User: Which surface of bacterial S-adenosylmethionine decarboxylase proenzyme does this antibody Fv cover?

Target: MSHALSKHLLVDLYGCPADLLNDVTGLETVMIEAAQRAGATVINSMFHHFSPFGVSGVVVIQESHLTIHTWPEQGFAAVDLFTCGTQTKPRRALIHLKRALQSTRVEVRQFRRGQGDASPAKTGSSRNFGG

Starting Fv: VH: EVQLQQSGAELVKPGASVKLSCTASGFSIAKSYMHWVKQRPEQGLEWIGRIQPGYGKTKYDPKFQGKATITADTSSNTAYLQLSSLTSEDTAVYYCARMALKNYWGQGTTLTVSS VL: DIVLTQSQKFMSTSVGDRVSVTCKASQNVYIRLAWYQQKPGQSPKALIYSADLRFSGVPDRFTGSGSGTDFTLTISNVQSEDLAEYFCQQVQSSVRTFGGGTKLEIK

In silico complex, binder last:
């Protein structure tokens, strides 16, 4: 069975109330809770409030990290759930974030990263977003 | 430790104005929405409005337009509720609160409007 | 304004019982409903947000349920310290509103 080194979920949360997306200490708590529900071990976190609106933050977990950036006036949050290994359950983090931030629409794109060694002269179906 | 400390009880005459205060510790009001809520005896809780002190923007329940003015001073970390043209209907306990992913309430300020 | 109706103004129960407090919204509020507890002589305390998520430190005997227009706060294994008035609050509208409250007596 072939496994990538990591799984990366890009999560777009729409329709979130502005006061929830502007609460820097609350967002830190909710993001740490999301990591814990995914079965991750939290190492550290750093969250920053942009006056008057917006929060950016990261939760470093033993396996990787989770990040968020919010646009309270737009009701929008962009979340990265980046996990390594097979023991974490990132969908549990997503479910918690959707409910806690009261999102009305969630869009998710999943990528696998760090796939096998790239041999010289390989022609393949690699997907690039550079062009 | 987060605390919202409200000003003391007020006894005022009809027609006057009053300004109630709410000082936060343990967080910056500049980064929060601060709310005011009215509670009368045998009545429920009535939301008055909110302010985002970092931006200065307010929102009121229409029932309190013209009655209530919410302001804030970020340098003293204090939110204010001013009530004008007081009547007996304004006799109530007034709470300040932070109502987001973290939820904190002040101890309340009793306002009595009596001749 | 979104009207929240708590049809039972008073309820009586006994320690160890299970009790349910209801809240009906005049229009769809999705999951944007919170529950508050106010003990006699105290400020309101938040229990539930997003219809069914507990705030930190709230005992798990308090559970929220519902979506749309019909919501319930259930208190299992009622304790004597649960003597309080319970309010729902909608946060769907920028103009917040509360239910009329339900006073819970413990026999």
């Amino acid at each position: 069975m072939s496994h990538a080194l990591s799984k990366h979920l890009l999560v777009d949360l729409y329709g979130c109330p502005a006061d929830l997306l502007n609460d820097v200490t609350g967002l830190e708590t909710v993001m740490i809770e999301a990591a814990q529900r995914a079965g991750a071990t939290v190492i550290n976190s750093m969250f920053h409030h942009f006056s008057p609106f917006g929060v950016s933050g990261v939760v470093v977990i033993q396996e990787s990290h989770l990040t968020i950036h919010t646009w309270p006036e737009q009701g929008f949050a962009a979340v990265d759930l980046f996990t390594c290994g097979t023991q974490t359950k990132p969908r549990r983090a997503l479910i918690h974030l959707k409910r806690a931030l009261q999102s009305t629409r969630v869009e998710v794109r999943q990528f696998r990263r760090g796939q096998g060694d790239a041999s010289p002269a390989k022609t393949g179906s690699s997907r690039n977003f550079g062009g | 430790e987060v605390q919202l400390q409200q000003s003391g009880a007020e006894l005022v005459k009809p027609g006057a104005s009053v300004k109630l205060s709410c000082t936060a510790s343990g967080f910056s009001i500049a980064k929060s929405y601060m709310h005011w809520v009215k509670q009368r005896p045998e009545q429920g809780l009535e939301w008055i409005g909110r302010i985002q002190p970092g931006y200065g923007k307010t929102k009121y329940d229409p029932k309190f337009q013209g009655k209530a003015t919410i302001t804030a001073d970020t340098s003293s970390n204090t939110a204010y509720l001013q009530l004008s043209s007081l009547t007996s209907e304004d006799t109530a306990v007034y709470y300040c609160a932070r109502m987001a992913l973290k939820n904190y309430w002040g101890q309340g300020t009793t306002l009595t409007v009596s001749s | 304004d979104i009207v929240l109706t708590q049809s039972q103004k008073f309820m009586s129960t006994s320690v160890g019982d299970r009790v349910s407090v209801t809240c009906k919204a005049s229009q769809n509020v999705y999951i944007r409903l919170a529950w508050y507890q106010q003990k006699p002589g105290q400020s309101p305390k938040a229990l539930i947000y997003s219809a069914d998520l507990r705030f930190s430190g709230v005992p798990d005997r308090f559970t929220g349920s519902g979506s749309g227009t019909d919501f319930t706060l259930t208190i299992s294994n009622v304790q004597s310290e649960d003597l309080a008035e319970y309010f729902c609050q909608q946060v769907q509208s920028s103009v917040r509103t509360f239910g009329g409250g339900t006073k819970l007596e413990i026999k």

Advisor: It covers a mostly helical patch and its adjoining loops. VH lies over the stretch from D19 to V30 and reaches H49 and F53, while VL mainly meets R99 to Q102. Antibody residues carry VH or VL, unlabelled ones are the target's, and numbering is sequential along each chain. Every structure and binding effect here is computed, not measured.

User: What does VH A100G/L101W do?

Advisor: Predicted affinity decreases sharply. VH A100 rests on D19 and D23, and VH L101 nestles among L20, G26, L27, V30 and L101. The candidate has no reliable pose. Tryptophan may crowd this hydrophobic pocket, or glycine may loosen the loop.

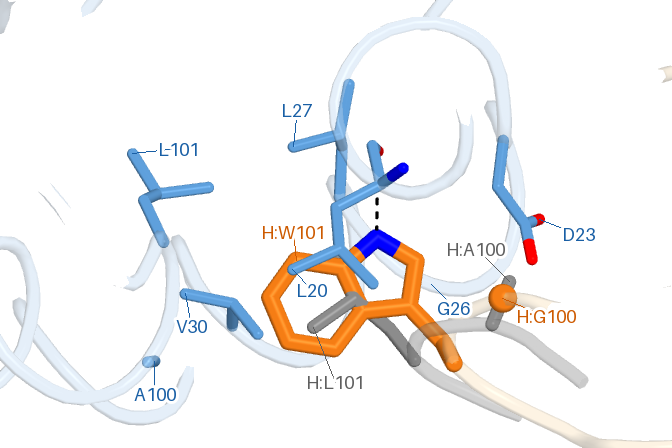
VH A100G/L101W near L20, D23, L27 and V30, with old side chains gray, new ones orange and target residues blue. Here and below, any dashes link polar atoms that lie close in one sampled model; the text goes by what most predictions agree on, which may be fewer bonds.

User: And VH A30R?

Advisor: It ranks about level, so the baseline stays. Alanine has no steady contact, whereas arginine hydrogen-bonds to S51. VH K102 gains T25, but VH Y55 loses P52, so the changes may cancel.

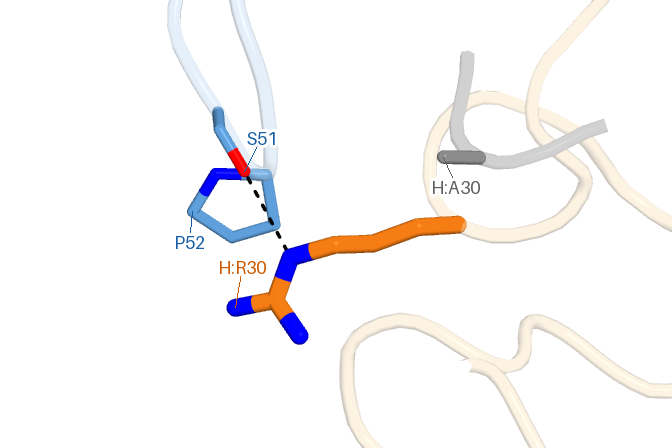
VH A30R beside S51 and P52.

User: How does VL D52T/V95I fare?

Advisor: It outperforms in silico and becomes the baseline. VL 52 trades packing and a salt bridge with R99 for a hydrogen bond, while VL 95 has no steady contact either way. The contacts don't explain the gain, and neither mutation can claim it alone.

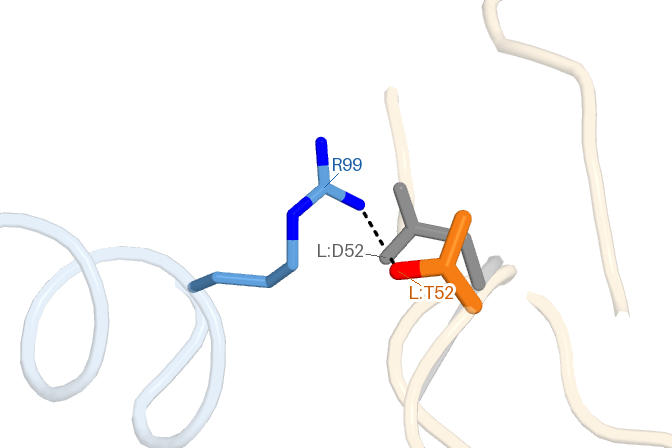
VL D52T beside R99.

User: What about VH K31R/R98P?

Advisor: Predicted binding is much weaker, with no trustworthy pose. In the baseline, VH K31 lies against H49 and VH R98 forms a salt bridge with D23. Proline removes that charge and constrains the backbone, making it the likelier culprit, though the mutations aren't separated.

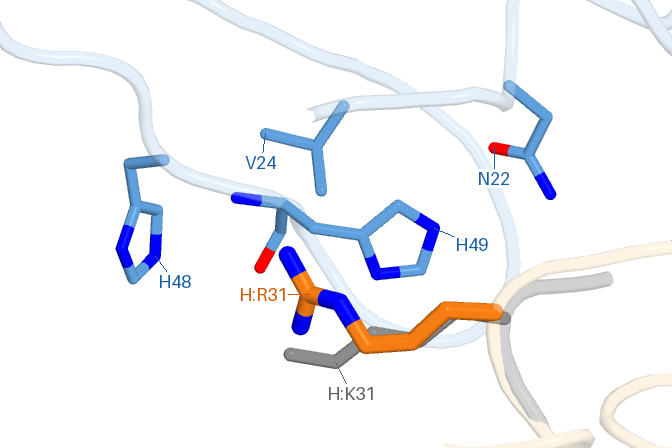
VH K31R, laid onto the earlier design's pose, near N22, H48 and H49.

User: And VL Y30R/F55Y?

Advisor: Predicted affinity increases, and both mutations carry forward. Neither original residue holds a steady contact. VL R30 now reaches T104, while VL Y55 still has no regular partner. Arginine's reach may be what helps, but it isn't tested alone.

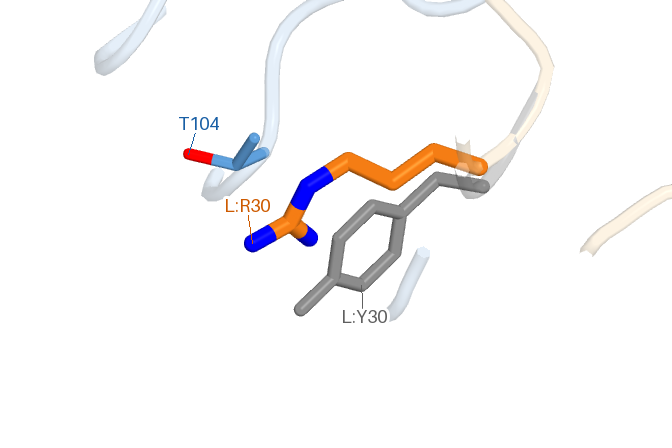
VL Y30R beside T104.

User: What happens with VH L101F and VL T52Q together?

Advisor: The candidate ranks worse. Phenylalanine keeps leucine's partners, but glutamine drops the hydrogen bond to R99. VH K102 also loses its hold on D23, T25 and G26. New hydrogen bonds from VH Y33 to E73 and VH H35 to D19 apparently don't compensate.

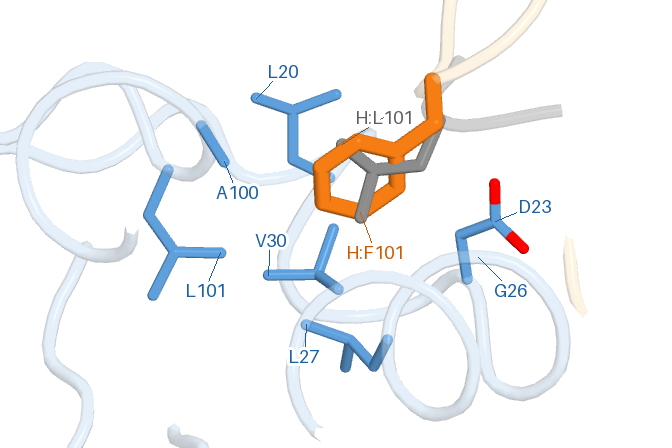
VH L101F among L20, D23, L27, V30 and L101.

User: VL I31Q on its own?

Advisor: It underperforms in silico. Isoleucine leans on R99, whereas glutamine finds no steady partner, and hydrogen bonds to R99 from the VL S50 backbone and VL T52 disappear. The nonpolar side chain probably holds R99 in place for its neighbours.

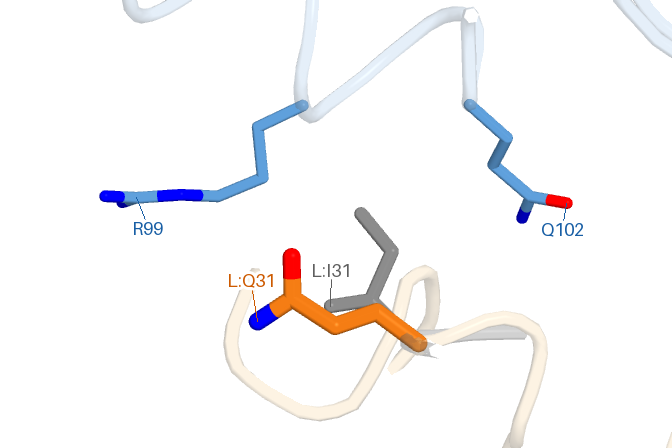
VL I31Q near R99 and Q102.

User: What does VH A30R do on the current baseline?

Advisor: Predicted binding is again essentially unchanged, and the mutation isn't kept. Arginine bonds to S51 where alanine has no partner, but such a peripheral hydrogen bond may be worth little in competition with water.

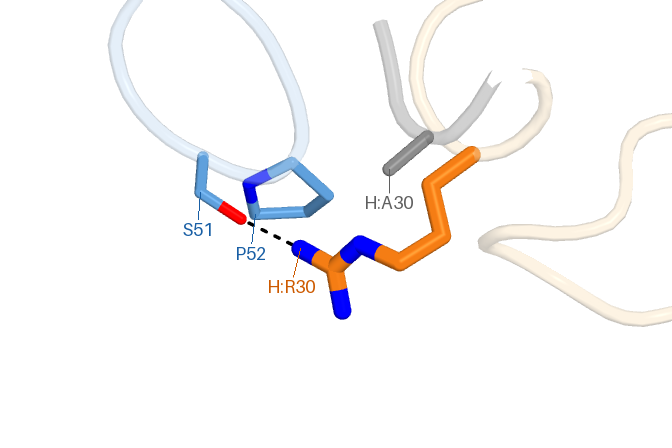
VH A30R with S51 and P52.

User: And VH L101V?

Advisor: Predicted affinity decreases steeply. Valine keeps L20, G26, V30 and the backbone hydrogen bond to D23, but no longer packs against D23, L27 or L101. Despite gains elsewhere around A18 and D19, the shorter side chain seems to leave the pocket underfilled.

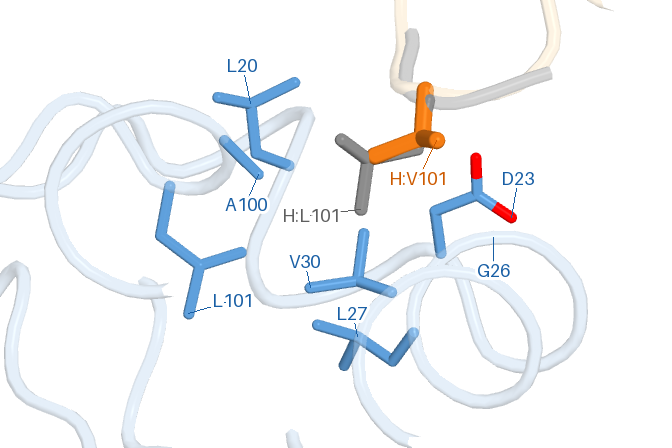
VH L101V facing L20, G26, L27, V30 and L101.

User: How about VL I31D/R32K?

Advisor: It ranks far worse. Aspartate only grazes R99, where isoleucine sits snugly. Lysine keeps arginine's bond to the G15 backbone but loses the one to the Q102 backbone, along with packing on P17. The VL T52 bond to R99 and VH K102 bond to T29 also go. Either mutation could be responsible.

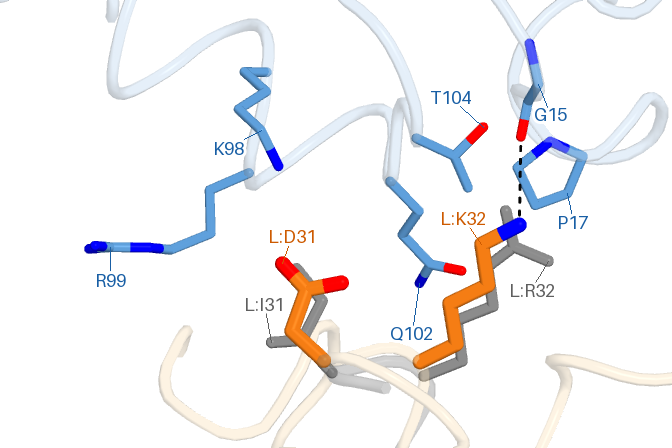
VL I31D/R32K near G15, P17, R99 and Q102.

User: What does VL V91S do?

Advisor: Predicted binding is stronger, making this the new baseline. Valine and serine both just brush Q102, and VH Q52 loses its contact with F53. The contacts leave this gain unexplained.

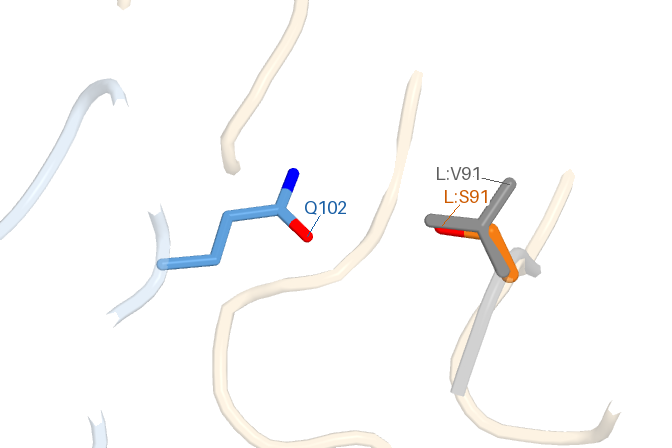
VL V91S near Q102.

User: And VH K31L/K102Y?

Advisor: This candidate underperforms in silico. Leucine keeps H49 and adds a backbone hydrogen bond to N22, while tyrosine retains lysine's contacts with D23, T25, G26 and T29. The contacts offer no explanation, though losing positive charge near an acidic surface might matter.

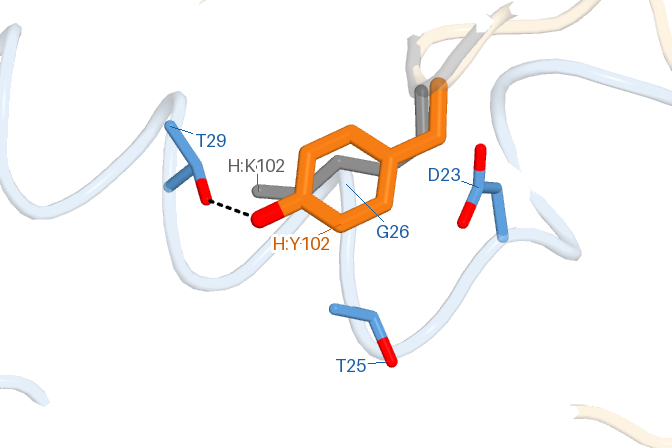
VH K102Y beside D23, T25, G26 and T29.

User: What about VL R30H/Y49V?

Advisor: Predicted affinity decreases. Histidine gives up T104, and valine loses the framework tyrosine's packing on A100, only skimming Q102. Both replacements may be too short, and VH gains at N22 and F53 don't appear to offset them.

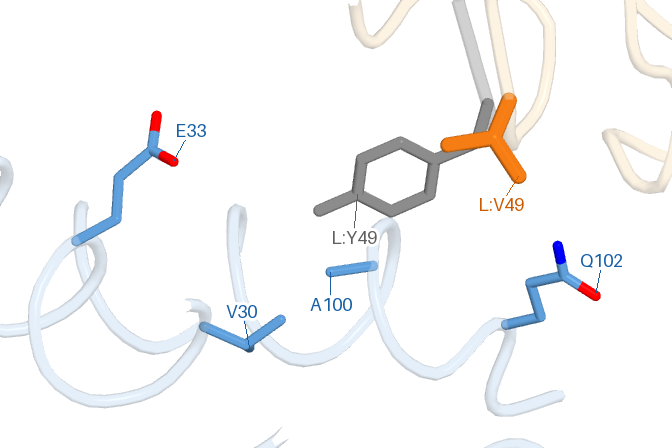
VL Y49V near V30, E33, A100 and Q102.

User: VH Y33A with VL R96Y?

Advisor: The ranking hardly moves, and the baseline stands. VH 33 goes from packing against D19 to scarcely touching it, and VL 96 loses its salt bridge there. VH Q52 picks up a hydrogen bond to D19, which may compensate.

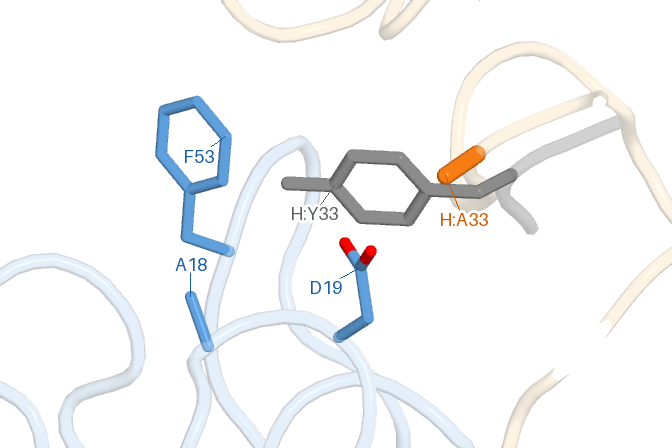
VH Y33A near A18, D19 and F53.

User: And VL S50N/S91A?

Advisor: It ranks much worse and yields no dependable pose. VL S50 fits against R99, hydrogen-bonding to its backbone and to Q102, while VL S91 merely brushes Q102. Asparagine may be too large for that spot, although alanine could contribute too.

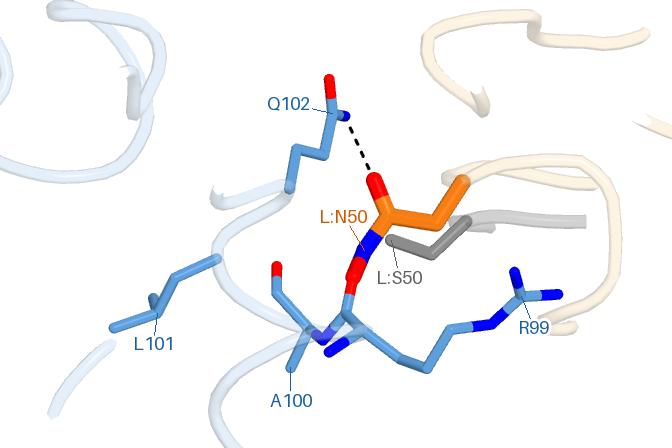
VL S50N beside R99, A100, L101 and Q102.

User: How does VH L101F do with VL S50G?

Advisor: Predicted binding is far weaker. Phenylalanine keeps the pocket contacts and adds A100, but glycine loses serine's hydrogen bonds to R99 and Q102. VH Y33 gains contacts, while VH K102 again slips from D23, T25 and G26. That slip accompanies both phenylalanine candidates, suggesting the ring displaces its neighbour, but neither isolates the mutation.

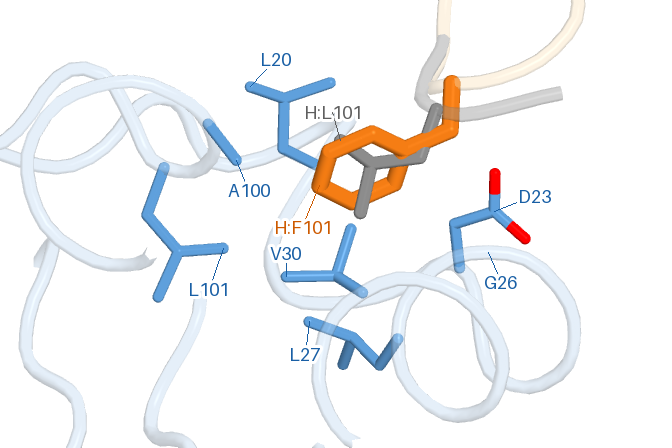
VH L101F among L20, L27, V30, A100 and L101.

User: Which design ranks best overall, and what does this target want?

Advisor: The best carries VL Y30R/D52T/F55Y/V91S/V95I with VH unchanged. It ranks far better than the start and has a confidently predicted interface.

Final Fv: VH: EVQLQQSGAELVKPGASVKLSCTASGFSIAKSYMHWVKQRPEQGLEWIGRIQPGYGKTKYDPKFQGKATITADTSSNTAYLQLSSLTSEDTAVYYCARMALKNYWGQGTTLTVSS VL: DIVLTQSQKFMSTSVGDRVSVTCKASQNVRIRLAWYQQKPGQSPKALIYSATLRYSGVPDRFTGSGSGTDFTLTISNVQSEDLAEYFCQQSQSSIRTFGGGTKLEIK

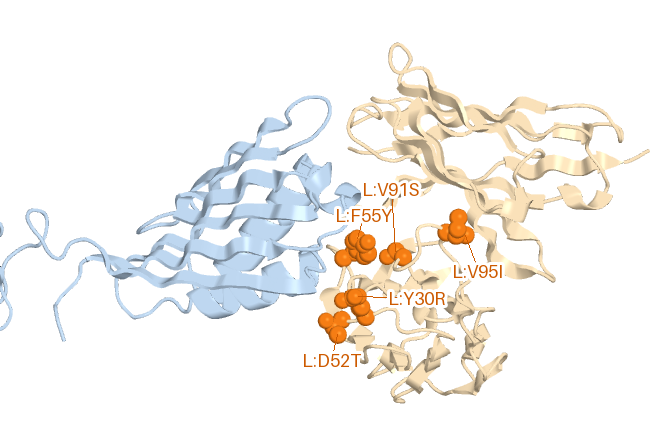
The whole final complex, with the target pale blue, the binder pale orange and side chains that differ from the start as orange spheres.

In VH, the predictions favor leucine at 101, filling the pocket lined by L20, L27, V30 and L101. Valine there is costly, and no candidate with an aromatic replacement holds up. They also favor keeping VH R98 and VH K102 beside D23, though the evidence comes from paired mutations.

In VL, they favor surrounding R99 to Q102 with a nonpolar I31, a hydrogen-bonding R32, an aromatic Y49 and small hydroxyl side chains at 50 and 52, with R30 reaching T104. Serine is preferred to valine at VL 91 for unclear reasons. The contacts of VH Y33 and VL R96 with D19 look replaceable, and bonding to S51 adds little. The changes to avoid are those that underfill the pocket, make VL 31 polar or disturb the hydrogen bonds around D23, R99 and Q102.